The target is an HNH nuclease from an uncultured Caudovirales phage, possibly a single domain of it.

Target sequence: METWKPVLDFEDLYEVSDFGNVRRIARSKTLDAAKIPEAKRMFAHGATLKQVADFLGTSIPTAHSIKLGKTWAGDAAYRIVKPQLMKHYFVASLCKNSKYARRSVHRMVWEAFNGRIEGRLEINHRDLNRTNNLLGNLEVVTHQQNLQHAIDAYKAKGLLRAVKGVKGFIAGKHSVYENK

Starting minibinder: MHLSKAFKDIIEQLTNIYKVFGPLPQLFDLAKEFYKRAGFSEDEQKLYKKILRKMFGDDYDYNF

Predicted complex (target, then binder):
Amino acid sequence: METWKPVLDFEDLYEVSDFGNVRRIARSKTLDAAKIPEAKRMFAHGATLKQVADFLGTSIPTAHSIKLGKTWAGDAAYRIVKPQLMKHYFVASLCKNSKYARRSVHRMVWEAFNGRIEGRLEINHRDLNRTNNLLGNLEVVTHQQNLQHAIDAYKAKGLLRAVKGVKGFIAGKHSVYENK
Amino acid sequence: MHLSKAFKDIIEQLTNIYKVFGPLPQLFDLAKEFYKRAGFSEDEQKLYKKILRKMFGDDYDYNF
Repeated sequence: METWKPVLDFEDLYEVSDFGNVRRIARSKTLDAAKIPEAKRMFAHGATLKQVADFLGTSIPTAHSIKLGKTWAGDAAYRIVKPQLMKHYFVASLCKNSKYARRSVHRMVWEAFNGRIEGRLEINHRDLNRTNNLLGNLEVVTHQQNLQHAIDAYKAKGLLRAVKGVKGFIAGKHSVYENK
Repeated sequence: MHLSKAFKDIIEQLTNIYKVFGPLPQLFDLAKEFYKRAGFSEDEQKLYKKILRKMFGDDYDYNF
């Protein structure tokens, strides 16, 4: 079952799920949630958008959204945000106070469920698939752990091998890292 | 411009990894480790960073 949590720094505006999905929360202070079941019954019996909008005390576009089954989850209408696959990761464009910010989906997922990442820690996709933002596919690691995980995976796939005249970690055996 | 065997081999490996995994930050970090260790000529250094900028975009730090 998909679980949704507020996006850090955007808590009243956006949510992110443990499947890596992003949605914007629109809250109407004039929409009485207790009237939604009757509004839906009115549509089922042929009521017009205007009739239902008047019943709800809201706009025709809001009534239309209810008719279309963009449905109320909790106390708000919402809209799916479609992330873009950038060169590095899936990224969503979020708007707060008329300013846009780009946020990586994997970071939003991790931090919404586990809290803000401290220090120089990084989020790794366990399967090295940057399109797989399931929470279970994410882990927090140090920079060196992140690089070593990738090197090991590249070697295992036969994509990384020793280079003649190039000394070091690529000679085929995992060596103990010494940061000097 | 002369390109060493090591330069060509490194670019081939980075390109093959890129095709499978895409431009994850770990691949960029690996590319920097190759640069530190390979002893590229000045012409190779310039070309290497140009290739990396095409692969990874402008958001990375190329002052390594």

Every structure and binding effect here, however plausible, is a prediction rather than a measurement.

## Glycine in the first helix

Does N16G improve binding to the target? No, predicted binding is neither better nor worse. The binder's N16 only grazes the target's L159, as does glycine, so this side chain appears to contribute little. The starting design remains the baseline.

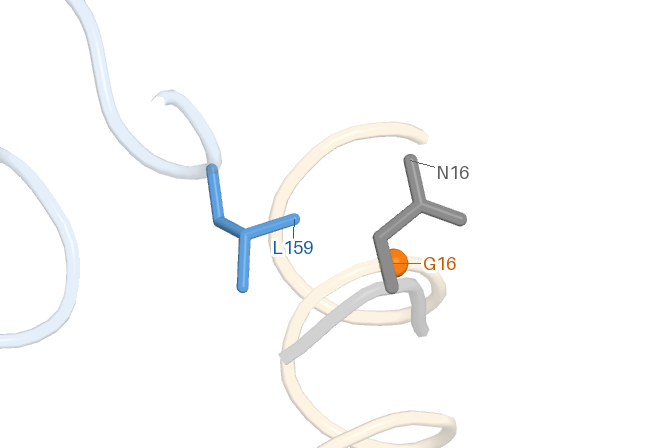
N16G beside the target's L159, with the old side chain in gray, the new one in orange and target residues in blue. In every panel, a dashed line is a polar contact in that particular model; the text goes by what most predictions agree on, which may be fewer bonds.

## A mutation in each helix

Do Q13N, P25E and F56W bring about stronger binding than the baseline? No, predicted binding weakens. The shorter N13 keeps a hydrogen bond to the backbone of the target's R161 but stops packing against that residue. E25 gives up proline's contact with the target's Y89, and W56 loses a backbone hydrogen bond to the target's H88. Any of these losses could be responsible.

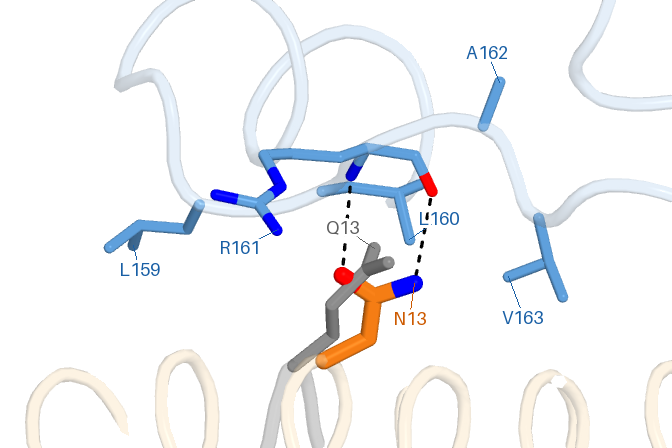
Q13N with target residues L159 through V163.

## Rearranging charges

If a variant with G22E, D29Q and R37N were built, would it beat the baseline? Probably not; it is expected to fall short. E22 gains a salt bridge to the target's R130. However, Q29 loses aspartate's hydrogen bond to the target's H143 and its packing on L147, while N37 no longer lies against the target's F169. The new charge pair apparently cannot make up for the other changes.

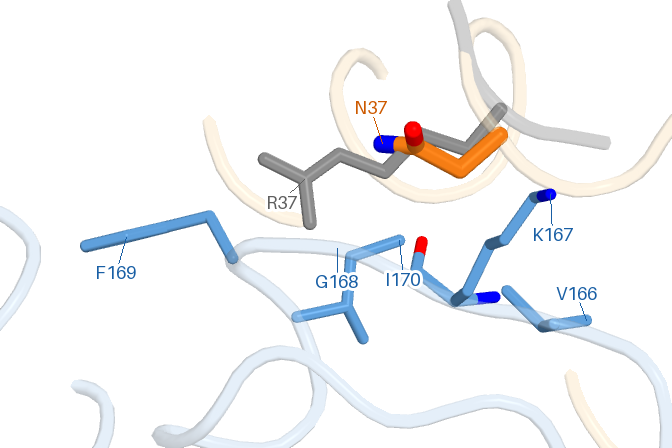
R37N with target residues V166 through I170.

## Tyrosine in the loop

Should P23Y be a priority when choosing binders to make? There is no particular reason, as computed binding is about unchanged. Proline, in the loop after helix 1, touches the target's K87 and R130 and makes a backbone hydrogen bond to H88. Tyrosine packs on R130 alone and moves the backbone bond there, an apparently even trade.

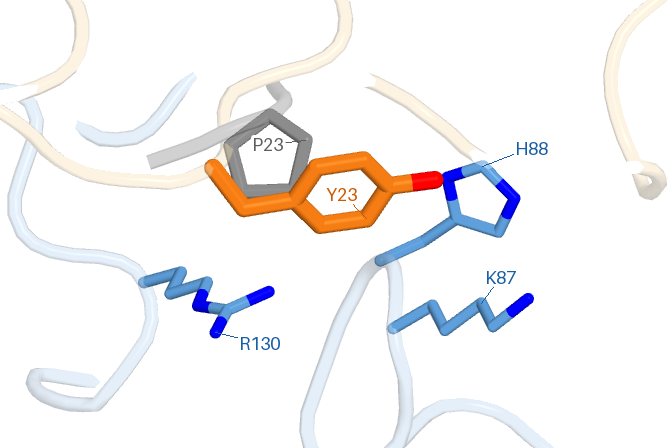
P23Y with the target's K87, H88 and R130.

## Three conservative swaps

With D9E, I17M and F34L, does the binder still hold on as well as before? Yes, and the prediction is that it holds better. E9 keeps touching the target's V163 but loses the salt bridge to R161. M17 meets the same target residues as isoleucine: Y154, L159 and L160. L34 leaves the target's L160 and V163 and just brushes V166.

These contacts do not explain the gain. Flexible, unbranched methionine may fit its hydrophobic patch better, but it arrives with two other mutations. All three enter the baseline.

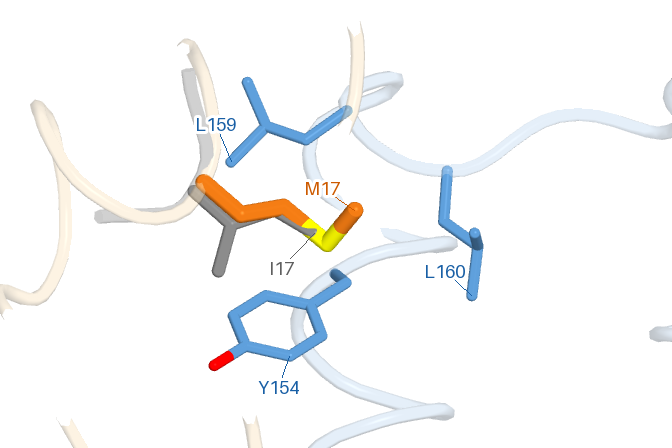
I17M with the target's Y154, L159 and L160.

## Glutamate at 56

Is F56E an improvement? No, modelled binding stays about level. In the new baseline, F56 in helix 3 only skims the target's K87 and H88, and glutamate finds no lasting contact. There seems to be little to lose by removing the ring.

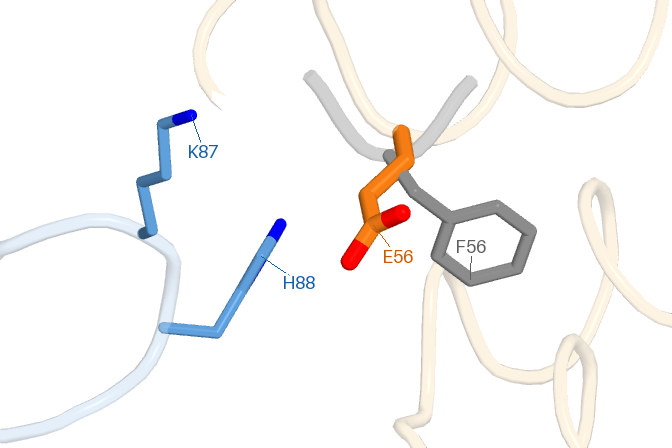
F56E with the target's K87 and H88.

## Histidine at 56

Does F56H give stronger binding than the baseline? Yes, stronger binding is predicted. H56 makes a backbone hydrogen bond to the target's H88, a link that F56 had in the starting design but lost in the current baseline. Because the bond uses the backbone, the smaller, polar ring may help indirectly, by letting the chain settle against the target. F56H joins the baseline.

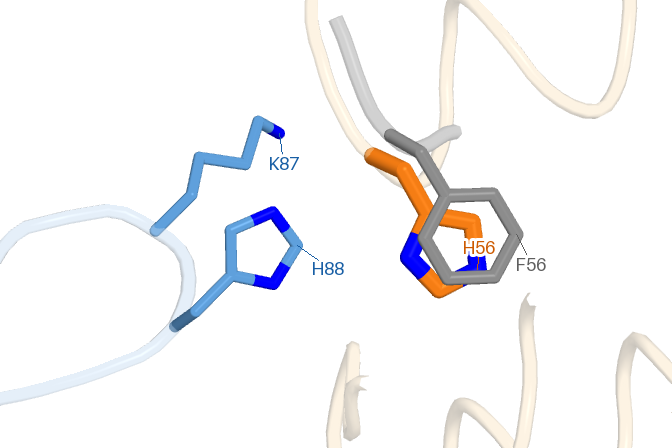
F56H with the target's K87 and H88.

## Leucine at 9

Would an E9L variant outdo the baseline? Probably not; it is predicted to bind less well. Both side chains pack on the target's V163, and the binder even gains contacts elsewhere, so contacts do not account for the drop. Perhaps an acid is better suited to this spot near the target's positively charged R161.

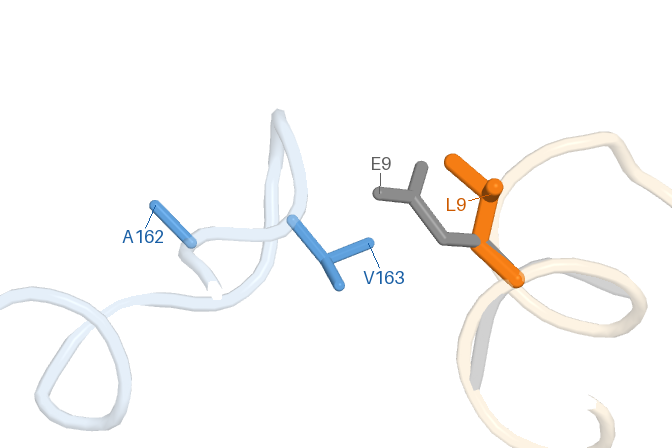
E9L with the target's A162 and V163.

## The loop and the third helix

Do L24D, Q45K and R53K together deserve priority? No, predicted binding falls sharply. L24 packs against the target's L128 and R130, and aspartate trades that packing for a salt bridge to R130. The binder's H56 also loses its backbone bond. Positions 45 and 53 have no persistent target contact before or after, which makes the loss of leucine the likeliest cause, though it is not tested alone.

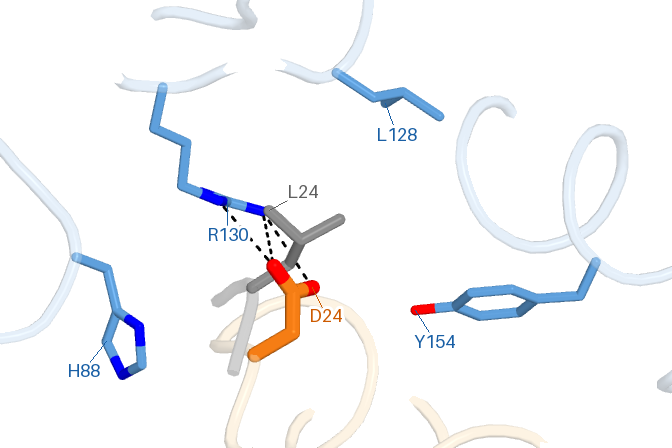
L24D with the target's H88, L128, R130 and Y154.

## Three hydrophobic positions

Does a binder with I10L, L24R and L30Y hold on as well as the baseline? No, it is predicted to do far worse, and its placement on the target is too uncertain to read new contacts. In the baseline, I10 touches the target's V163, L24 its L128 and R130, and L30 its I151, Y154 and L160. Arginine could repel the target's R130 and tyrosine could crowd the site around position 30, but both are guesses.

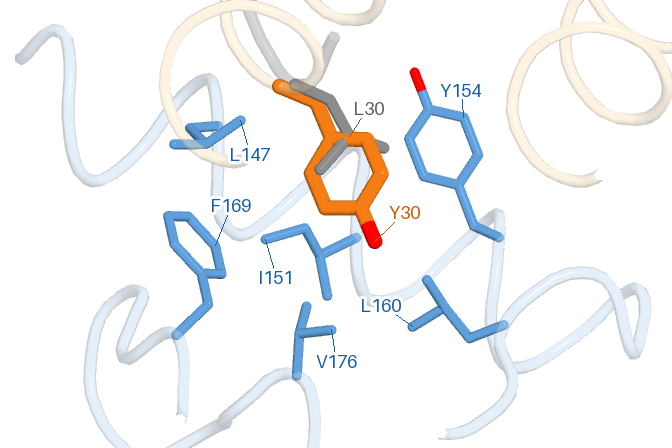
L30Y with the target's L147, I151, Y154, L160, F169 and V176.

## Tryptophan at 17

Does M17W represent an improvement? No, it is a large predicted regression, with no reliable bound arrangement. Methionine nestles against the target's Y154, L159 and L160. As this is the only mutation, a reasonable inference is that tryptophan's rigid double ring is too bulky for that space.

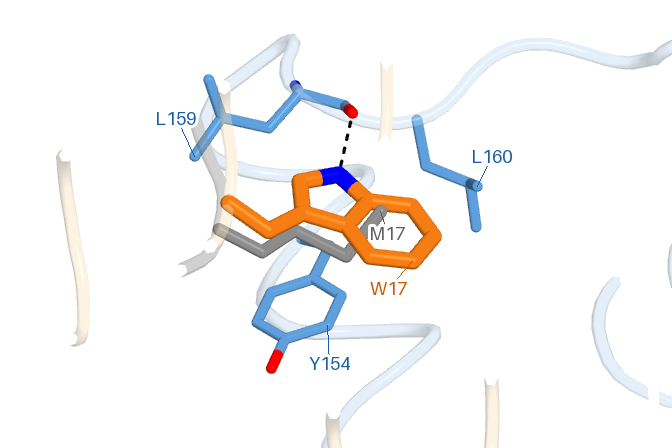
M17W with the target's Y154, L159 and L160.

## Aspartate at 9

Does E9D strengthen binding? No, computed binding roughly matches the baseline. Aspartate restores the salt bridge to the target's R161 and keeps the packing on V163. Either acid therefore seems to serve, and the earlier three-mutation gain probably owes more to I17M or F34L than to D9E.

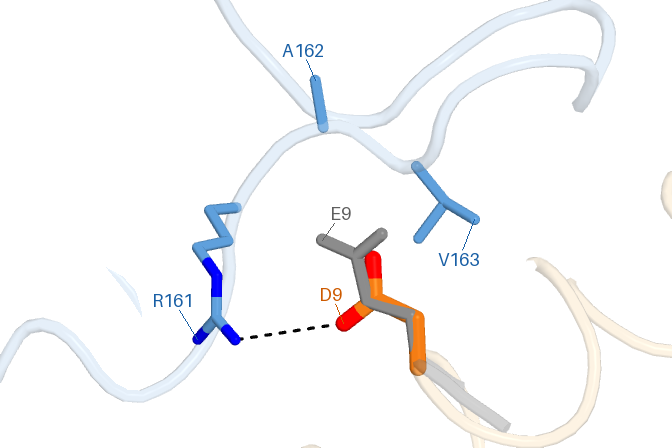
E9D with the target's R161, A162 and V163.

## Valine, alanine and lysine

If built, would a variant with M17V, R37A and H56K beat the baseline? Probably not; it is expected to fall far short. V17 still touches the target's Y154 and L159 but no longer reaches L160. A37 loses the target's F169, and K56 loses the backbone bond to the target's H88. Three parts of the interface thin out at once, so the blame cannot be assigned to one.

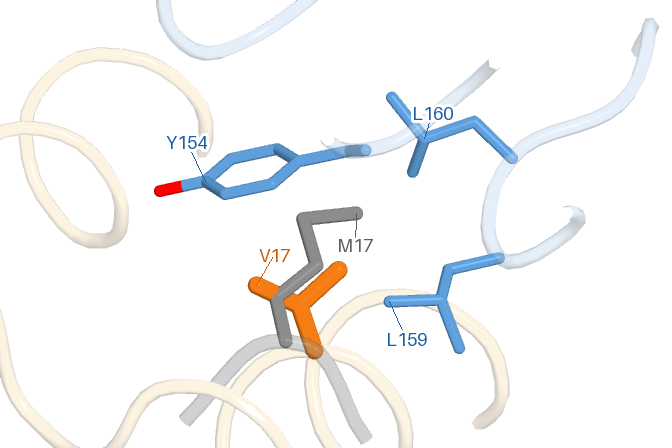
M17V with the target's Y154, L159 and L160.

## A shorter amide at 26

Should Q26N be prioritized? No, predicted binding drops steeply. From helix 2, Q26 hydrogen bonds to the target's N124 and N146 and packs on N146, L147 and A150. Asparagine, one carbon shorter, still bonds to N146 and touches A150, but loses N124 and the remaining packing. With the amide group unchanged, reach appears to be what matters.

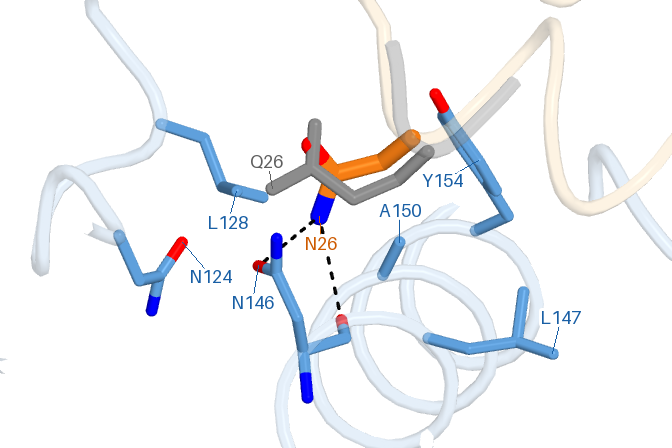
Q26N with the target's N124, L128, N146, L147, A150 and Y154.

## Two valines and a tyrosine

With L24V, E33Y and G57V, does the binder keep its grip? No, its predicted hold is much weaker. V24 only grazes the target's L128, R130 and Y154, suggesting that a hydrophobic side chain here also needs length. Y33 exchanges the target's F169 for E178, and V57 loses glycine's faint contact with the target's K87. Their separate effects are unknown.

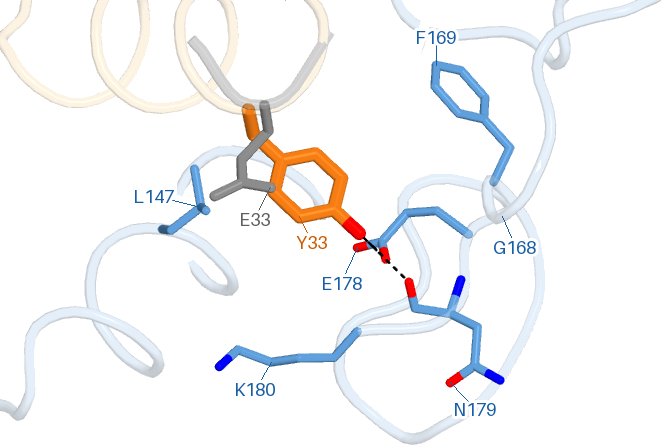
E33Y with the target's L147, G168, F169, E178, N179 and K180.

## Positions 17, 24 and 56

Do M17I, L24D and H56F improve on the baseline? No, they are predicted to bind far worse. I17 keeps methionine's three target partners, but F56 has no stable contact. D24 packs on and forms a salt bridge with the target's R130 while losing L128, and the binder's Q26 loses its bond to the target's N124. Every variant that replaces L24 fares badly, although each carries other mutations too.

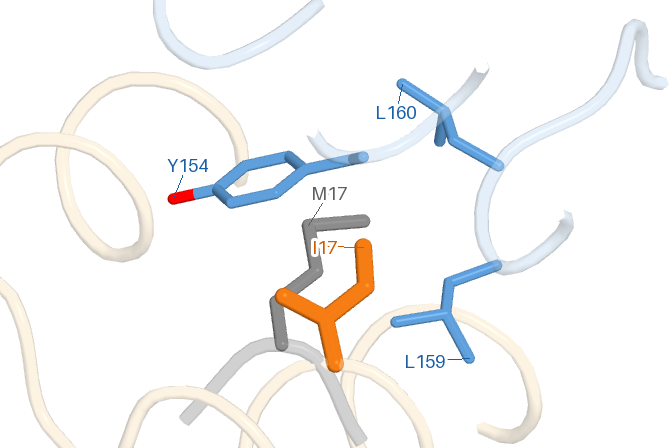
M17I with the target's Y154, L159 and L160.

## The resulting design

The best design overall carries D9E, I17M, F34L and F56H. It is predicted to bind far better than the start, with a confidently modelled interface.

Final sequence: MHLSKAFKEIIEQLTNMYKVFGPLPQLFDLAKELYKRAGFSEDEQKLYKKILRKMHGDDYDYNF

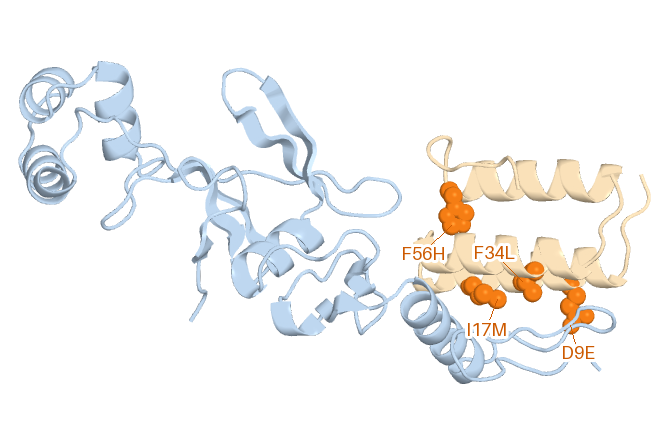
The whole final complex, with the target in pale blue, the binder in pale orange and side chains that differ from the start as orange spheres.

## What this target wants

The predictions favor well-fitted hydrophobic side chains against the target's L128, Y154, L159 and L160, supplied by the binder's M17, F21, L24, L27 and L30. Of these, F21 and L27 are never varied, and the case for leucine at 24 and 30 rests on combined mutations.

Among polar residues, they favor glutamine at 26 to span the target's N124 and N146, histidine at 56 beside the target's H88, and either acid at 9. More tentatively, they support keeping Q13 against the target's R161, and E33 and R37 against its F169. Positions 16 and 23 tolerate the replacements tried.

They argue against tryptophan at 17, asparagine at 26 and leucine at 9, and against giving up packing for a salt bridge to the target's R130.